The starting design is a 64-residue helical minibinder aimed at A-type ATP synthase subunit F from Candidatus Hadarchaeia. Every structure and binding effect described here is predicted rather than measured.

Target sequence: MSYKIAVIGDPETVIGFSLAGVSHTHVYRDKNKALGQLEEFLNNREIGLILITHRVVESLGPEFHQVVGKKGLIPLVLKIPDKTGYSPEKDELSDLVRRSVGIEIPVKTEGE

Starting binder: SEKYKKMTKAELFEEMAKIREEILEGLEDLAEQEKKDEKKALETLKKMIRLVKKLAAAFVVFNN

Computed backbone of the complex, before any changes:
């Protein structure tokens, strides 16, 4: 029993990861369709990892967190840079642990 | 990321496939550990985040 990987992003991201063997893909064009596809991937028990570009996550807005925030640790949802390299600085480990286990981690939220 | 820039496209493709397989193995480990050993699950998660960052870095070079 092995997991599969999904990717959501711009056309170049999807093509590149398809060449690397990612089996489930969605090219972002429309917020509502992307949220629906994300939900389908989250409910697919064969999918253990969903990669999604930072820019698409930004385009989805708060609904992204609503769709993702109800899941346990797997499938992992991890944000990736697109072909431009765009990646805002962020502690993904703290975010992932908080979503998965519901534990408030006392990370510096007042810093910055 | 600098090492990827020195690779040919064929070498990068093989490296990305190798990273993908390591990610899949990590997912299997994580699923098993989540139920039994939170400390190991966290360690595996950290490894997976690093592997995904490597894959993304290789992808950026592959498409440029």
């Amino acid at each position: 029993m092995s997991y599969k990987i999904a990717v959501i992003g711009d056309p170049e991201t999807v093509i590149g990861f398809s060449l690397a063997g990612v089996s489930h893909t969605h090219v972002y064009r429309d917020k509502n369709k992307a949220l629906g596809q994300l939900e389908e991937f989250l409910n697919n028990r064969e999918i253990g990892l969903i990669l999604i570009t930072h820019r698409v996550v930004e385009s989805l807005g708060p609904e992204f967190h609503q769709v993702v925030g109800k899941k346990g640790l797997i499938p992992l949802v991890l944000k990736i840079p697109d072909k431009t390299g765009y990646s805002p600085e962020k502690d993904e480990l703290s975010d992932l642990v908080r979503r998965s286990v519901g534990i408030e981690i006392p990370v510096k939220t007042e810093g910055e | 990321s600098e090492k990827y820039k020195k690779m040919t496209k064929a070498e990068l493709f093989e490296e990305m496939a190798k990273i993908r397989e390591e990610i899949l193995e990590g997912l299997e480990d994580l699923a098993e550990q989540e139920k039994k050993d939170e400390k190991k699950a966290l360690e595996t998660l950290k490894k997976m985040i690093r592997l995904v960052k490597k894959l993304a870095a290789a992808f950026v070079v592959f498409n440029n």

The binder lays its second and third helices across a largely hydrophobic surface. Helix 2 runs from the target's helical Leu19 and Ala20 toward its Tyr3 and Leu73. Helix 3 returns over the target's strand residues Leu76, Leu78 and Ile80, ending near its Phe17 and Asp82. Each variant is compared with the template, meaning the best design so far.

The first mutation, p.Asn63Ala, replaces a helix 3 asparagine that grazes the target's Glu12 and Gly16. The variant outperforms the start in silico by a wide margin and becomes the template. Ala63 only brushes target Lys83, so contacts explain little. Alanine's stronger helical preference may steady the end of the helix.

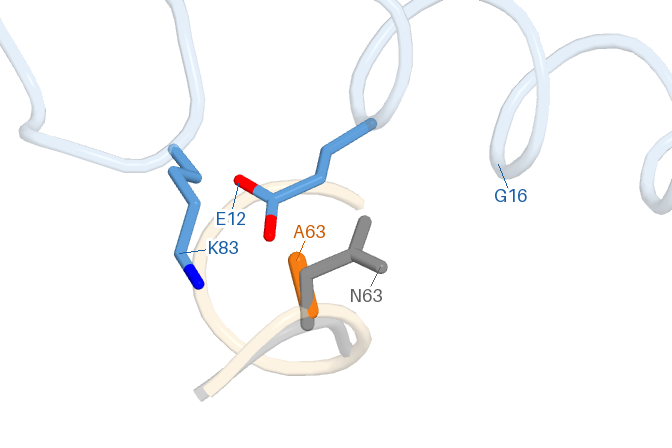
The p.Asn63Ala site, with the old side chain in gray, the new one in orange, and target Glu12, Gly16 and Lys83 in blue. Dashes in these pictures mark polar contacts in a single prediction; the discussion ignores those that don't recur across predictions.

On helix 2, p.Phe13Asp exchanges a ring resting on target Leu19 for a short acid. It underperforms badly in silico. Asp13 hardly reaches that leucine, and the binder's Phe59 and Asn64 lose contacts with the target's Asp82–Lys83 loop. A charge probably suits this nonpolar patch poorly.

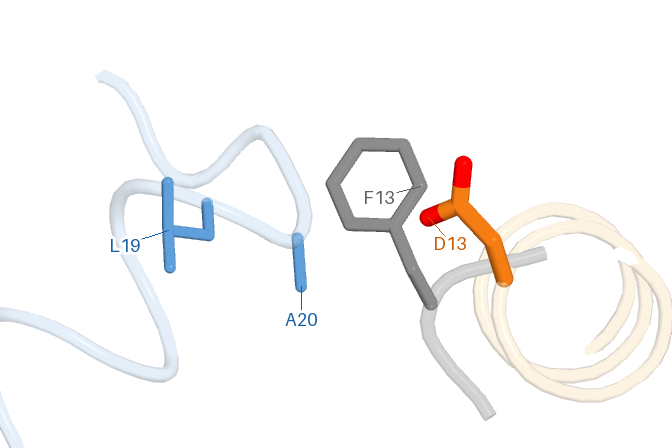
Mutation p.Phe13Asp beside target Leu19 and Ala20.

With p.Phe59Tyr, a hydroxyl is added to the helix 3 ring lying among target Thr13, Gly16, Phe17, Asp82 and Lys83. This variant underperforms the template. Tyr59 hydrogen-bonds to target Thr13 and still meets Phe17, but gives up the other packing. Accommodating the hydroxyl seems to cost more than the bond repays.

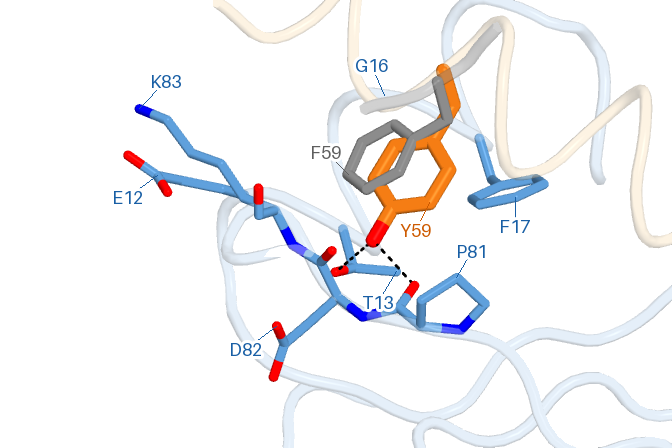
Mutation p.Phe59Tyr among target Thr13, Gly16, Phe17, Asp82 and Lys83.

Mutation p.Glu21Tyr alters a helix 2 glutamate with no lasting target contact. In silico, the result underperforms. Tyrosine finds no partner either, so the cause may lie within the binder, where glutamate favors the helix and can pair with nearby charges.

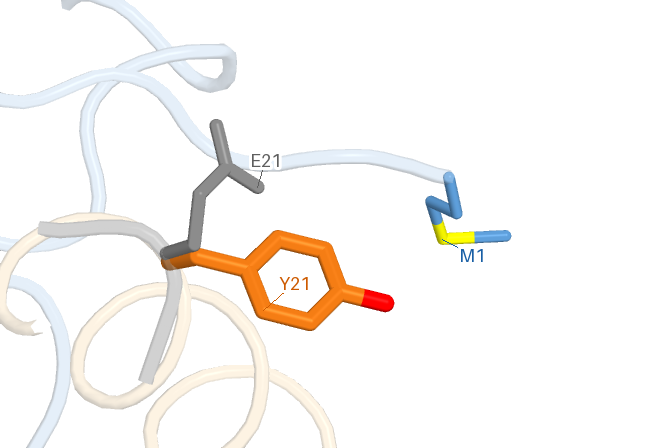
Mutation p.Glu21Tyr, shown with target Met1.

In helix 3, p.Leu45His replaces a leucine that leans on target Leu76. The variant heavily underperforms the template. His45 keeps that contact, and the binder even gains a hydrogen bond from Glu28 to target Tyr3's backbone and packing between Val60 and target Pro81. The cost of burying a polar ring against leucine likely outweighs these additions.

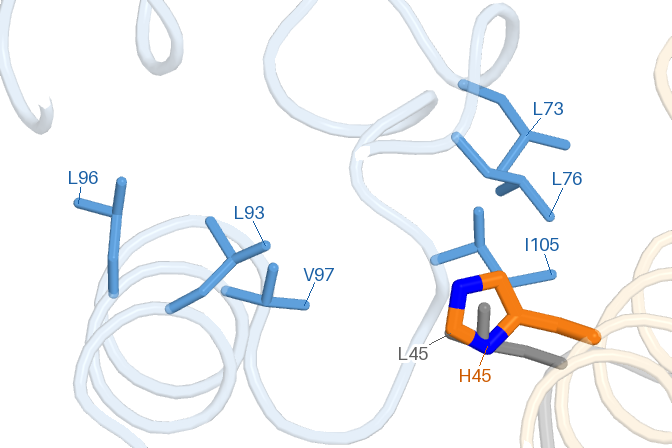
Mutation p.Leu45His with target Leu73, Leu76, Leu93 and Leu96.

One turn along, p.Met48Ile changes another side chain touching target Leu76. It outperforms the template in silico and is carried forward alongside Ala63. Ile48 has the same partner, so the gain may come from a stiffer hydrophobic side chain that has less freedom to lose on binding.

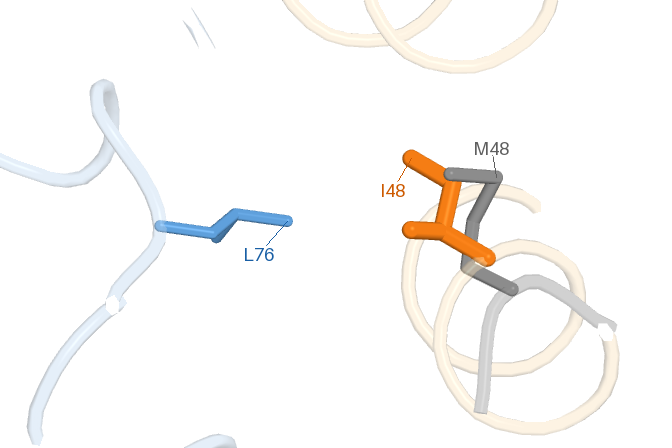
Mutation p.Met48Ile next to target Leu76.

The helix 2 leucine replaced in p.Leu30Tyr nestles against target Leu73, Ile74 and Leu76. Here the variant underperforms. Of those partners, Tyr30 retains only Ile74, suggesting that a long, flat ring fits this aliphatic cluster less well than leucine does.

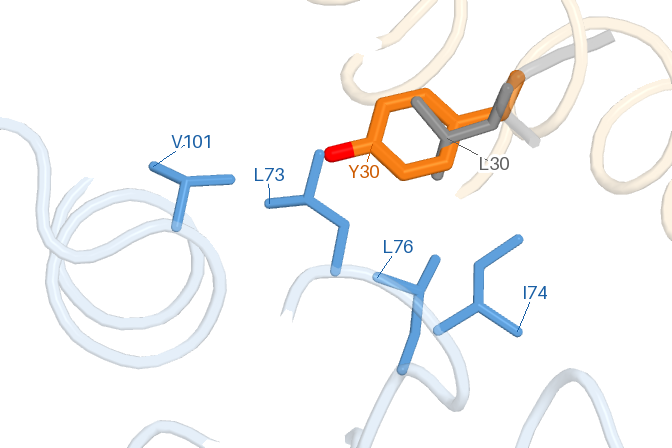
Mutation p.Leu30Tyr with target Leu73, Ile74, Leu76 and Val101.

Mutation p.Met16Gly removes a helix 2 side chain that covers target Ala20. In silico it underperforms by a large margin. Gly16 makes no consistent contact, and binder Asn64 loses its hydrogen bond to target Lys83's backbone. Glycine probably both leaves a gap and loosens the helix.

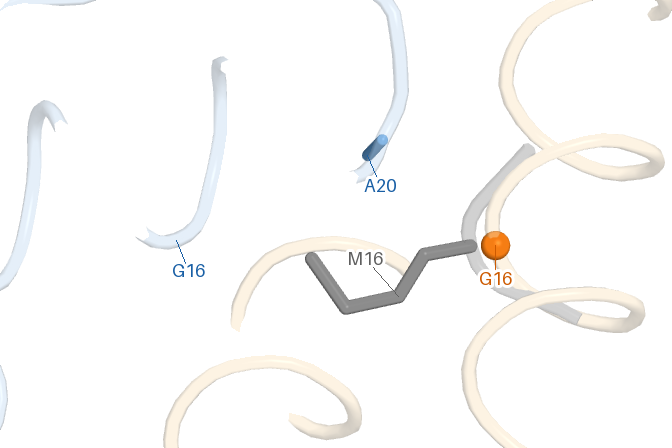
Mutation p.Met16Gly opposite target Gly16 and Ala20.

With p.Val52Ile, a helix 3 valine seated on the target's strand residues Leu51 and Leu78 grows by one carbon. The variant sharply underperforms the template. Ile52 keeps both partners and adds target Leu49, but binder Ala56 loses its contact with target Ile80. The extra bulk may prop the helix away from the sheet.

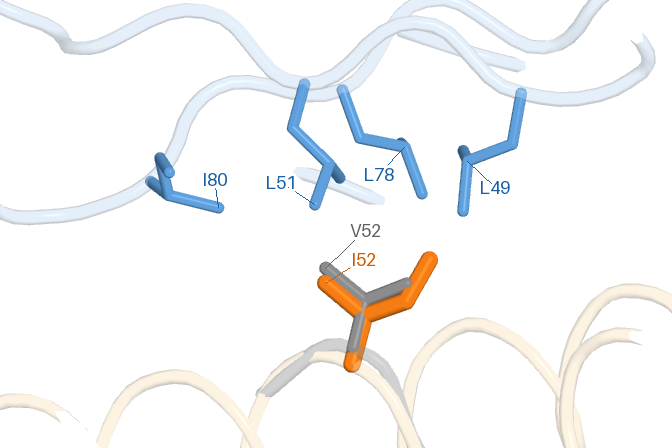
Mutation p.Val52Ile over target Leu49, Leu51, Leu78 and Ile80.

Back on helix 2, p.Ala31Thr modifies an alanine that abuts target Tyr3. It performs on a par with the template, which stays unchanged. Thr31 hydrogen-bonds to that tyrosine, a gain perhaps offset by threonine's weaker helical preference.

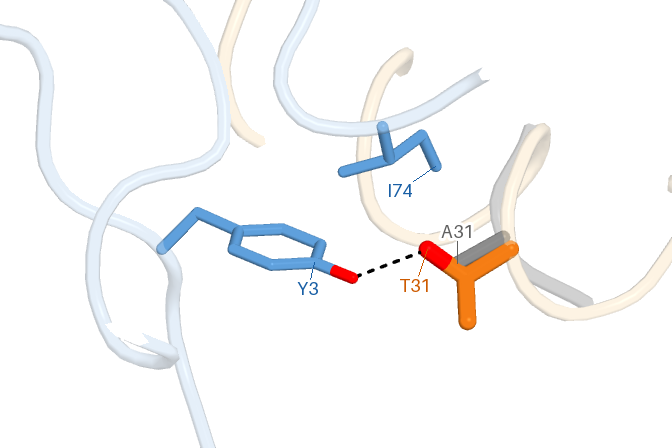
Mutation p.Ala31Thr near target Tyr3 and Ile74.

Mutation p.Leu24Met swaps out a helix 2 leucine contacting target Tyr3 and Ile5. The variant comes out about level in silico and is not kept. Met24 holds only Ile5, while binder Arg20 picks up target Val22 and binder Ile23 reaches target Ile5. These small shifts plausibly cancel.

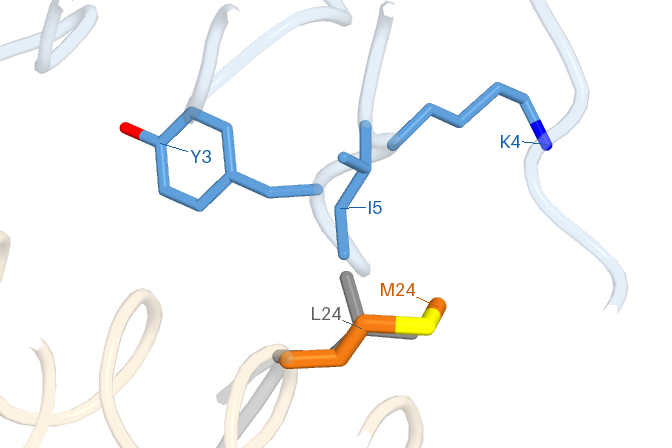
Mutation p.Leu24Met alongside target Tyr3, Lys4 and Ile5.

In p.Glu34Asp, a helix 2 glutamate lying against target Leu73 is shortened but keeps its charge. This underperforms severely in silico. Asp34 has no stable contact with the target. Glutamate's extra methylene probably supplies the reach to the leucine, and aspartate is also a poorer helix former.

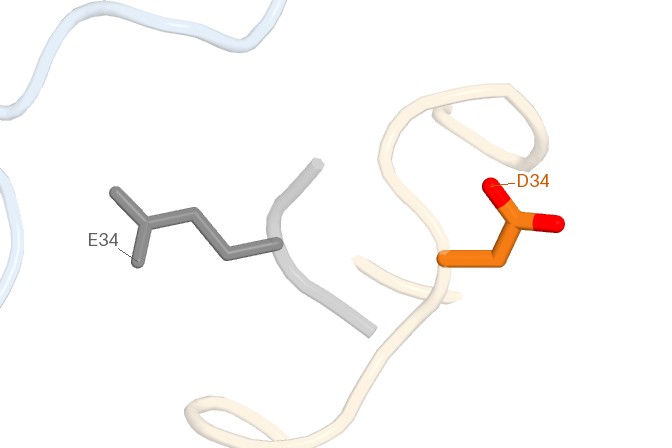
Mutation p.Glu34Asp, with the old binder overlaid on the new pose and no target residue near enough to draw.

Late in helix 3, p.Val60Pro replaces a valine that skims target Pro81, Asp82, Lys83 and Gly85. The proline variant underperforms the template. Pro60 makes no lasting contact, and binder Asn64's hydrogen bond to target Lys83 disappears. Lacking a backbone amide hydrogen, proline likely distorts the helix end.

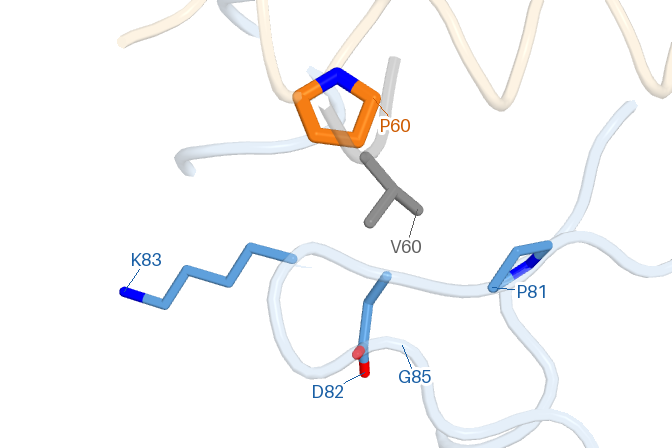
Mutation p.Val60Pro by target Pro81, Asp82, Lys83 and Gly85.

Mutation p.Phe13Ile revisits the helix 2 phenylalanine, which in this template touches target Leu19 and Ala20. The variant outperforms in silico, and Ile13 joins Ile48 and Ala63 in the template. Ile13 contacts only Leu19, but the binder's Met16, Arg20 and Ile23 gain contacts with the target's Phe17, Val22 and Ile5, respectively. A smaller group that remains nonpolar, unlike aspartate, may let the helix settle closer.

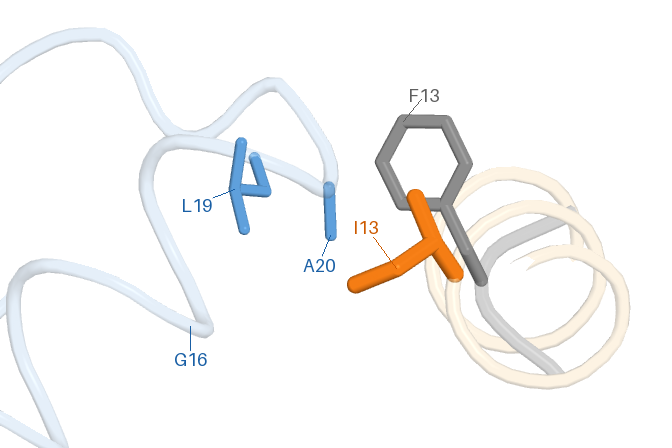
Mutation p.Phe13Ile with target Gly16, Leu19 and Ala20.

The helix 2 arginine changed in p.Arg20Lys hydrogen-bonds to target Ala20's backbone and lies along target Gly21 and Val22. Lysine roughly matches it in silico, so arginine stays. Lys20 loses the bond yet rests against the same stretch, hinting that a long basic side chain is enough here.

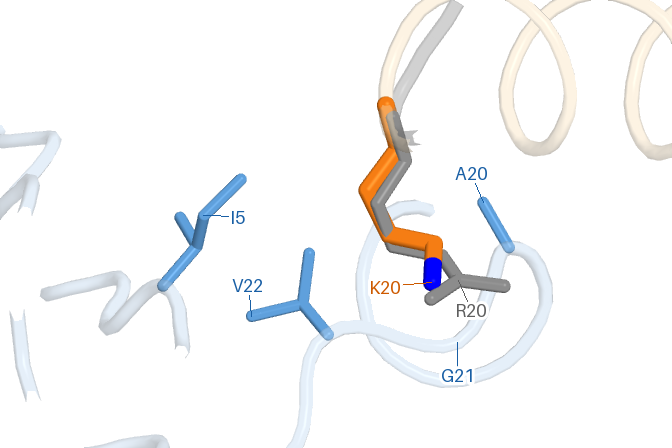
Mutation p.Arg20Lys near target Ile5, Ala20, Gly21 and Val22.

At the binder's C-terminus, p.Asn64Glu replaces the asparagine that hydrogen-bonds to target Lys83's backbone. Performance in silico is essentially unchanged, and the template stands. Glu64 has no regular partner, and packing lapses between binder Glu28 and target Ser2 and between binder Leu45 and target Leu96. The terminal bond therefore seems dispensable, and its loss alone is unlikely to explain the earlier setbacks.

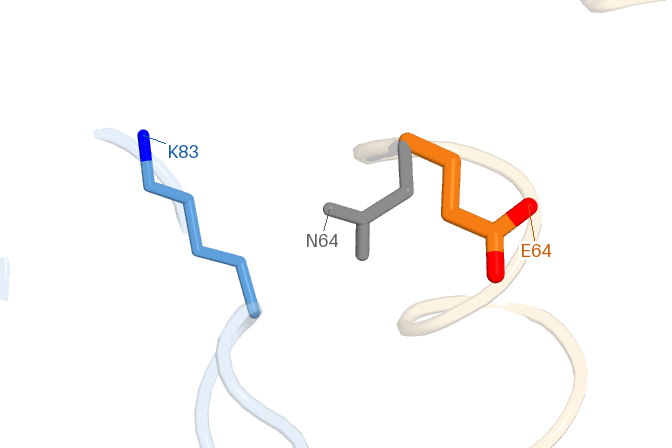
Mutation p.Asn64Glu beside target Lys83.

The best design overall carries p.Phe13Ile/p.Met48Ile/p.Asn63Ala. It far outperforms the start in silico, and its interface is predicted with confidence.

Final binder: SEKYKKMTKAELIEEMAKIREEILEGLEDLAEQEKKDEKKALETLKKIIRLVKKLAAAFVVFAN

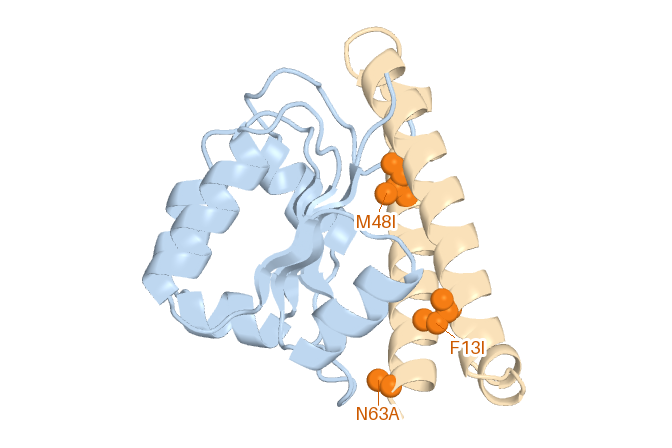
The whole final complex, with the target in pale blue, the binder in pale orange, and side chains that differ from the start as orange spheres.

For this target, the predictions favor two well-formed helices presenting closely fitted hydrophobic side chains. On binder helix 2, that means isoleucine at 13 and methionine at 16 against the target's Leu19–Ala20 patch, with leucine at 30 and glutamate's reach at 34 beside target Leu73. On helix 3, they favor leucine at 45 and isoleucine at 48 over target Leu76, a compact valine at 52, phenylalanine at 59 against target Phe17, and alanine at 63. Binder Leu27, Ile49 and Leu55 also line the modelled interface but are untested, while positions 20, 24, 31 and 64 tolerate the alternatives tried.

The predictions disfavor polar or charged groups on the hydrophobic face, extra bulk at 30 or 52, a shorter acid at 34, tyrosine at 21, and glycine or proline within the helices. A new hydrogen bond alone brings no predicted gain in binding; fit and helix integrity appear to matter more.